The starting design is a minibinder that lays its first strand alongside a strand of the target, the ATP-dependent Clp protease proteolytic subunit of Planctopirus limnophila, and rests its helix against a target helix.

Target: MKDELKNLGSDVTEVVIRINSVGGYVGEASAIYQLLKEHPANIHVKIDGEAISCASWIAMAGDKITIAEHGLMMVHDPSTWISGTADDLRKEAEVLDSYKEVIAGIYAARSGTDVEDVKKMMSDETWMTATQAKDKGFVDEISANKSKPEATNFKAVHIANWQMENIRRRQQLIEAANA

Starting binder: QTKTKTLELDFNDDDNTAEASLDDKTISEYNPGDEDTVTIEFKSGDKERVITAPRKEFPLALFIAAALEFTSQ

Backbone model:
């Protein structure tokens, strides 16, 4: 069904999401999860190192989820930073409770783990090795522990060069537009 | 499958960056740094798109949305 509903006007049939420890606010993570779930392509999430907190439940949007042999996954309760009156704090607590229900449901649906057991894992800040994550159903496969050759160095150099060329192109476009 | 394209989104938590690649070729990078304005260019072959926005109005989720939209055509 999902494949039959995929975008007929797009050449992209697979999206690979590579994750190595992404934190953030629950609202941003929810938006990312929804964008991935609604996209017609097959989503392949690859956890190259760590999927911690929001990153771990964003990963659940994948149609296929693989984790590197040395990878880690951690699940915990949603949290936020807020200051305000007592009423503001109580209202935010209710919002967080609602997010916990949604997130626990996502983990439970993916893993087949009972939702109450998932909620306990979240409260306990459960860390899982790649083997544990697979055994519990949070990921589908464990990939060989091969990082890209010079991944950090080549990515940094590649990004910097790409960045500089794009900066120059942007400047040229801006100057042309102002002429 | 030679006609399918793979969009890869690679997140780096060391410097709050991300990279979008289409069939192993980088098409964009999210690197807000400490500047007040973020300018992101998507480029693949002859197709280009430039987005400029205040840093606080261009979070990672918007970069992901832009990458998905750019490659959906």
């Amino acid at each position: 069904m999902k494949d039959e509903l995929k975008n007929l006007g797009s050449d992209v049939t697979e999206v690979v999401i590579r994750i190595n420890s992404v934190g953030g606010y629950v609202g941003e993570a929810s938006a990312i999860y929804q964008l991935l779930k609604e996209h017609p392509a097959n989503i392949h999430v690859k956890i190259d190192g760590e999927a911690i907190s929001c990153a771990s439940w964003i990963a659940m949007a994948g149609d296929k989820i693989t984790i590197a042999e040395h990878g880690l996954m951690m699940v915990h309760d949603p949290s936020t930073w807020i200051s305000g009156t007592a009423d503001d704090l109580r209202k935010e607590a209710e919002v967080l409770d609602s997010y916990k229900e949604v997130i626990a449901g996502i983990y439970a649906a993916r893993s087949g783990t009972d939702v109450e057991d998932v909620k306990k894992m979240m409260s306990d800040e459960t860390w899982m090795t790649a083997t544990q994550a697979k055994d519990k159903g949070f990921v589908d496969e464990i990939s060989a522990n091969k990082s890209k050759p010079e991944a950090t160095n080549f990515k940094a150099v590649h990004i910097a060069n790409w960045q500089m060329e794009n900066i120059r192109r942007r400047q040229q476009l801006i100057e042309a537009a102002n002429a | 499958q030679t006609k399918t394209k793979t969009l890869e989104l690679d997140f780096n938590d060391d410097d709050n960056t991300a990279e979008a690649s289409l069939d192993d070729k980088t098409i964009s990078e999210y690197n807000p740094g400490d500047e007040d304005t973020v300018t992101i260019e998507f480029k693949s072959g002859d197709k280009e798109r430039v987005i400029t926005a205040p840093r606080k109005e261009f979070p990672l989720a918007l970069f992901i949305a832009a990458a998905l939209e750019f490659t959906s055509q």

Binder K5, L7, L9 and F11 form backbone hydrogen bonds along target residues D11 to R18, while binder K5 and E8 make salt bridges with target D11 and R18. The binder's helix, from L60 to L68, meets target E28, I32, L35, V15 and H39.

Every structure and outcome here is computed, not measured in an assay. Each variant carries mutations in the binder and is compared with the template, the best design so far.

Q: Can we order I64V without worrying about predicted binding?

A: Yes, binding should improve. In the binder's helix, I64 packs against target I32, whereas valine touches both I32 and L35. The pose shifts and binder K5 loses its salt bridge, but the smaller side chain may let the helices fit together better. This variant becomes the template.

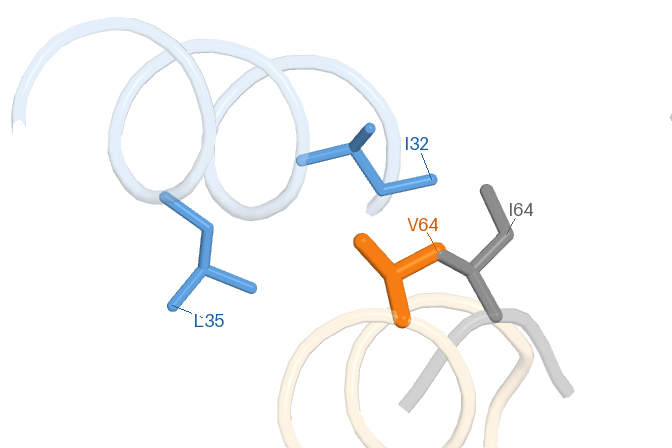
I64V beside target I32 and L35, with the old side chain gray, the new one orange and target residues blue. Only one of the repeated predictions is pictured each time, with dashes for its possible hydrogen bonds; some don't hold up in repeat predictions, and the text doesn't count them.

Q: What is the predicted effect of K5R, D10W and F11L on binding?

A: Positive. Along the binder's first strand, W10 keeps the contact with target R18 and adds K148, plausibly because a broad ring suits their long side chains. R5 retains backbone pairing with target T13 but leaves V12, and L11 only grazes target I17 and R18, which F11 engaged. The pose shifts, bringing binder F58 against target G27. No mutation can claim the gain alone, and all three enter the template.

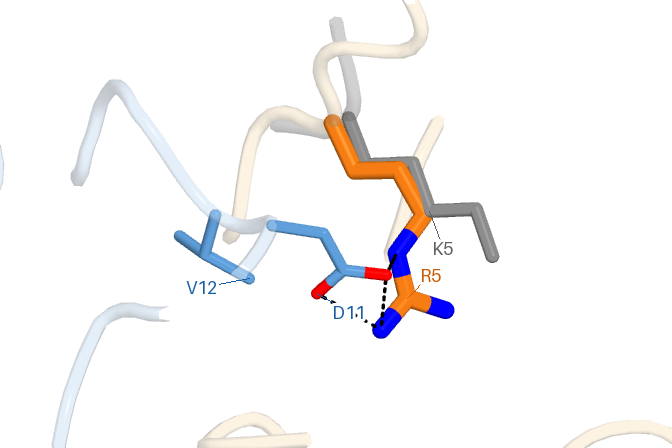
K5R near target D11 and V12, with the old binder laid onto the new pose.

Q: With L7H, L68Q and T71V, is modelled binding stronger or weaker?

A: Much weaker, and the binder has no reliable placement. In the template, strand residue L7 packs against target V12 and V15, helix residue L68 against V15, L35 and H39, and T71 against V12. Making both leucines polar probably spoils this largely hydrophobic patch, though the mutations are not tested separately.

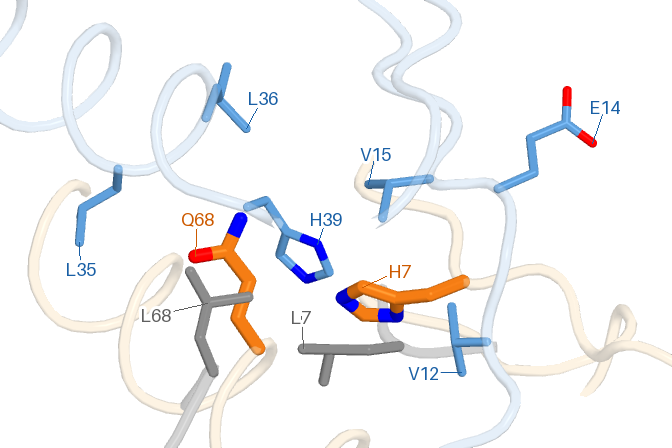
L7H and L68Q among target V12, E14, V15, L35, L36 and H39.

Q: Is any binding benefit expected from R5H with L11I?

A: None; the pair is a predicted liability. H5 adds contacts with target S10, D11, V12 and E14, and I11 forms a backbone hydrogen bond with target R18. The pose shifts and binder F58 leaves target G27 and E28. The local gains do not explain the decline.

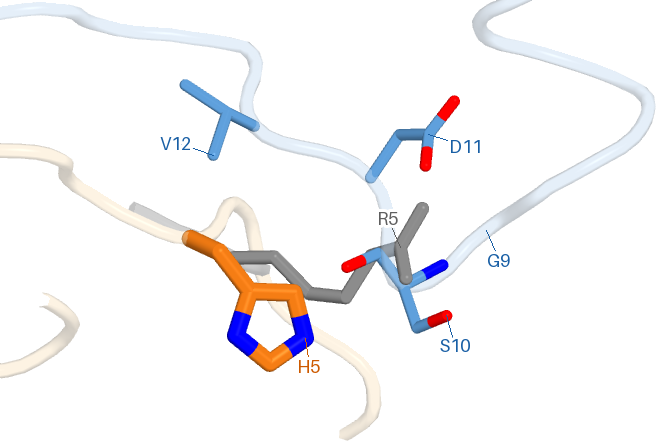
R5H beside target G9, S10, D11 and V12.

Q: Can we order E8D and expect binding to hold?

A: No, predicted binding drops sharply. Strand residue E8 packs against target V16 and forms a salt bridge with R18. Aspartate keeps the bridge but loses V16, and the pose shifts. The charge is unchanged, so glutamate's extra reach probably matters.

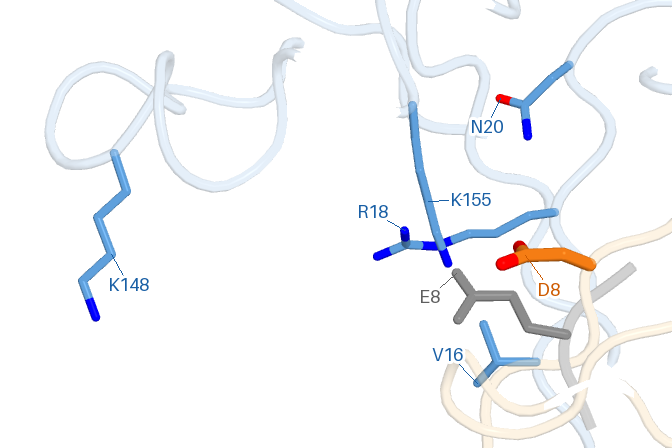
E8D with target V16, R18, N20, K148 and K155.

Q: What verdict describes the modelled effect of L60I, A65Q and Q73M?

A: Negative. In the helix, the backbone of L60 hydrogen-bonds to target E28, whereas I60 only brushes E28 and I32. Q65 meets target L35 as alanine does, and M73 gives up a faint contact with target D11. The lost hydrogen bond is a possible cause.

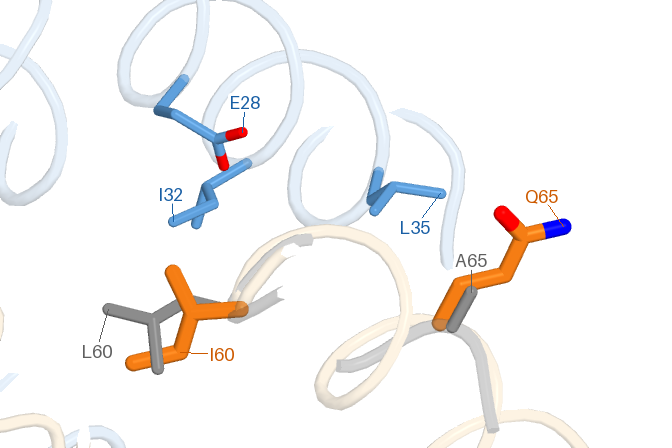
L60I and A65Q near target E28, I32 and L35, with the old binder laid onto the new pose.

Q: Do D13H and V64K make predicted binding stronger or weaker?

A: Far weaker, with no dependable pose. Binder loop residue D13 lies against target G23, near the like charge of E28, and V64 sits against target I32 and L35. Forcing a charged lysine onto those hydrophobic residues is the likelier problem, although histidine may contribute.

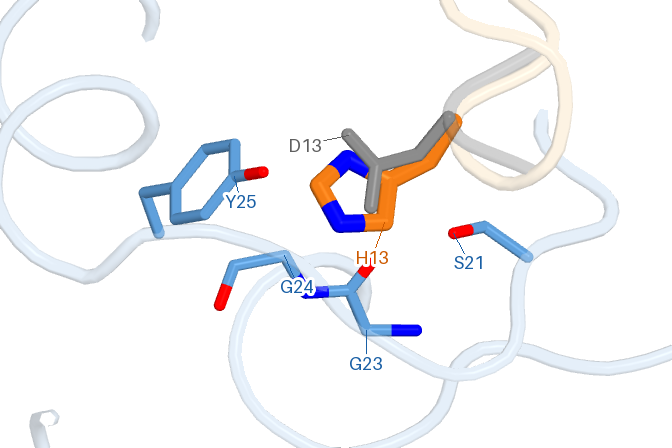
D13H near target S21, G23, G24 and Y25, with the variant laid onto the earlier design's pose.

Q: Is there any predicted benefit from L60I alone?

A: No, modelled binding falls. The backbone hydrogen bond to target E28 again disappears, and a new one from binder T71 to target S10 does not compensate. Isoleucine branches close to the backbone, which may unsettle this end of the helix.

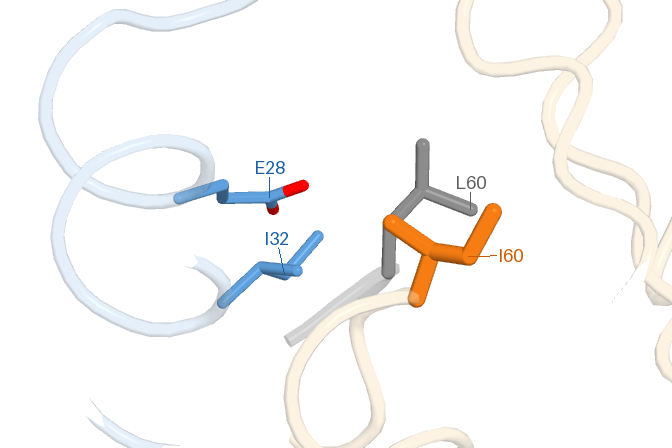
L60I beside target E28 and I32.

Q: Can we order D13L with L68F without fearing a predicted loss?

A: Yes, binding is expected to improve. L13 removes the like charge near target E28, extends packing from G23 to S21, A55 and I58, and hydrogen-bonds through its backbone to S21. F68 keeps leucine's contacts with target V15, L35 and H39 and adds L36. Both plausibly bury more hydrophobic surface. Binder F58 loses its contacts as the pose shifts, so those appear dispensable. Both mutations join the template.

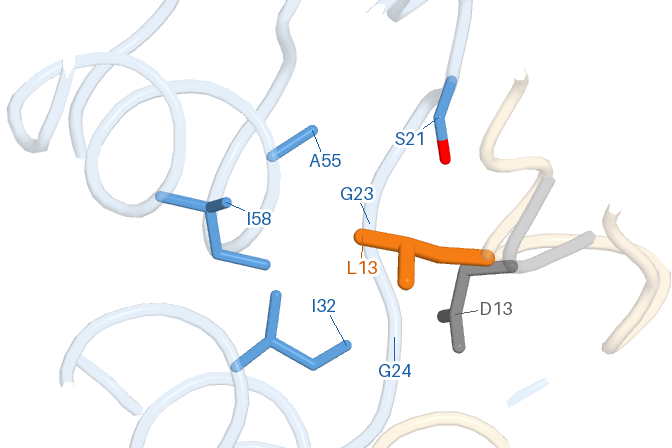
D13L among target S21, G23, G24, I32, A55 and I58, with the old binder laid onto the new pose.

Q: How do R5H and F68L affect computed binding?

A: Negatively. In this template R5 forms a salt bridge with target D11, which histidine loses despite touching S10 and V12. L68 gives up target L36. Either loss could matter. Both variants containing H5 fare worse, but neither isolates it.

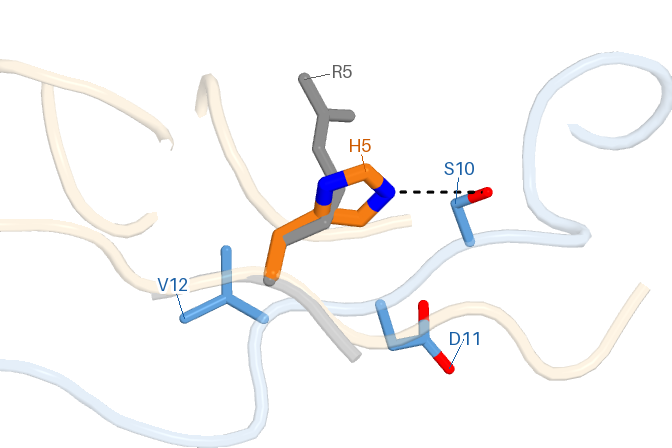
R5H near target S10, D11 and V12, with the old binder laid onto the new pose.

Q: Which word fits the predicted binding of T2H, stronger or weaker?

A: Neither; it is about equal. Position 2, in the binder's opening loop, makes no lasting target contact with either side chain. Binder E19 newly touches target F154 without evident benefit, and the template stays.

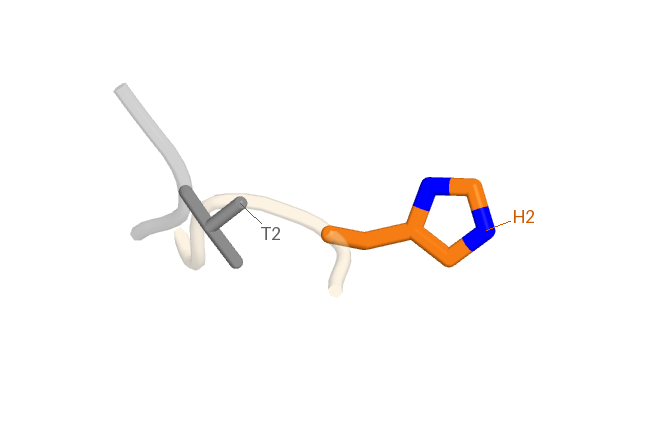
T2H, with the old binder laid onto the new pose and no target residue close enough to draw.

Q: Do R5Y, W10D and L13I bring any predicted benefit?

A: None; together they are a large liability in the model. Y5 keeps backbone pairing but loses the salt bridge to target D11. D10 still touches target R18, with far less surface to offer than tryptophan. I13 loses target A55, I58 and the hydrogen bond to S21. The pose shifts, and any of the three could be responsible.

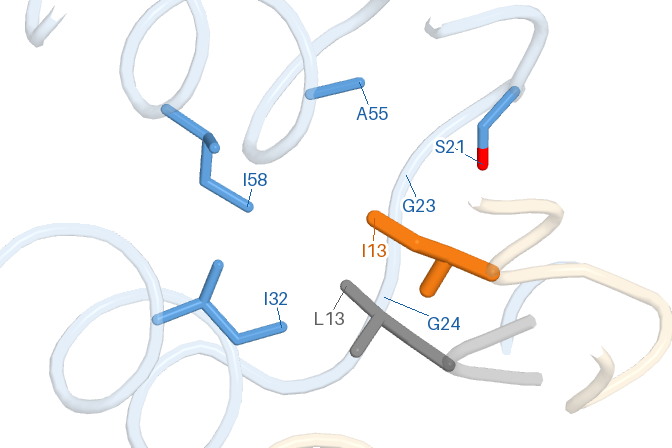
L13I among target S21, G23, G24, I32, A55 and I58.

Q: Can we order S72A without concern for predicted binding?

A: Yes, binding should hold steady. Near the binder's C-terminus, serine and alanine alike only skim target S10, so the hydroxyl seems to contribute little. The template keeps serine.

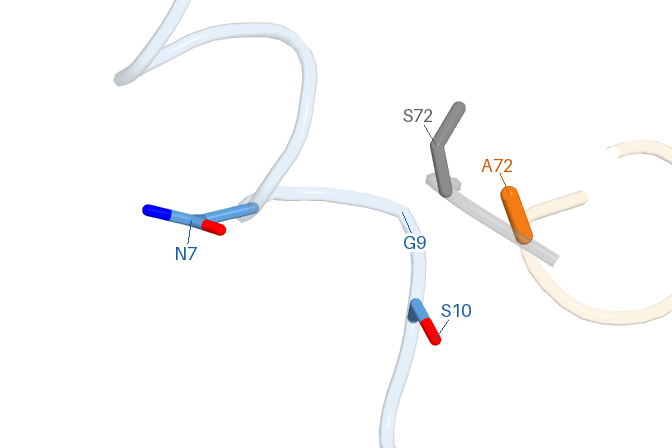
S72A near target N7, G9 and S10.

Q: What is the computed effect of L9M, N16Q and F58E?

A: Positive. M9 preserves leucine's backbone pairing with target V16 and R18 and its packing against I17. On the second strand, Q16 hydrogen-bonds to target E28, which the shorter asparagine hardly reaches. Loop residue E58 touches E28 and hydrogen-bonds to its backbone, where F58 has no stable contact. These polar links may explain the gain, though none is isolated. All three mutations enter the template.

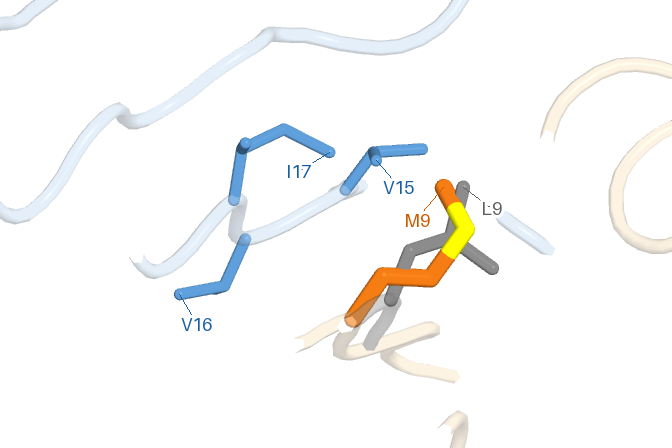
L9M beside target V15, V16 and I17.

Q: With T2E, E8R and P59R, is predicted binding stronger or weaker?

A: Weaker. R8 keeps target V16 but loses the salt bridge to R18, whose charge it now shares. E2 loses a faint contact with target K6. In the helix, R59 gains a backbone hydrogen bond to target E28, while binder E58 loses its hold there. The charge reversal at position 8 is a plausible cause, but is not tested alone.

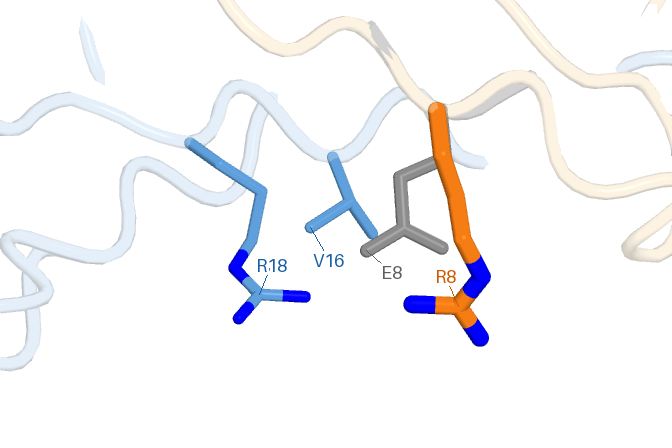
E8R beside target V16 and R18.

The best design overall carries K5R, L9M, D10W, F11L, D13L, N16Q, F58E, I64V and L68F. Its interface is confidently modelled, and its predicted binding is far better than the start's.

Final binder: QTKTRTLEMWLNLDDQTAEASLDDKTISEYNPGDEDTVTIEFKSGDKERVITAPRKEEPLALFVAAAFEFTSQ

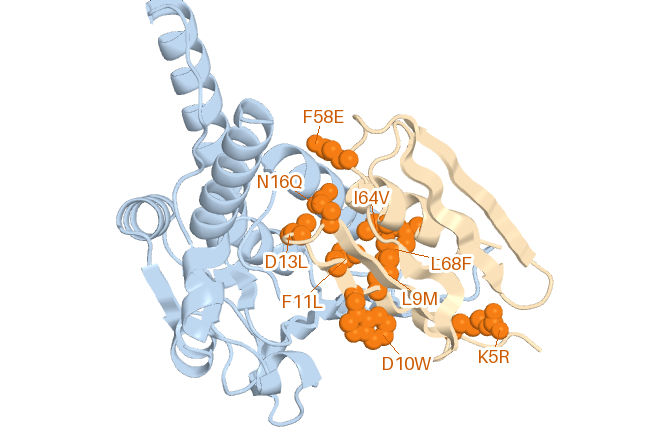
The final complex, with the target pale blue, the binder pale orange and side chains that differ from the start as orange spheres.

For this target, the predictions favor a strand paired along target D11 to R18, with hydrophobic binder residues 7, 9 and 11 against target V15 and I17. They favor arginine at binder position 5 for target D11, and glutamate at 8 and tryptophan at 10 for target R18. They also favor leucine at 13 against target A55 and I58, small nonpolar residues at 64 and 65 against L35, and phenylalanine at 68 reaching L36. Around target E28, they favor binder Q16 and E58 as hydrogen-bond partners, with leucine kept at 60.

Single mutations argue against shortening binder E8 or putting isoleucine at 60. Combined mutations suggest avoiding polar or charged residues at 7, 64 and 68, a positive charge at 8, and histidine or tyrosine at 5. The changes tried alone at positions 2 and 72 make little predicted difference.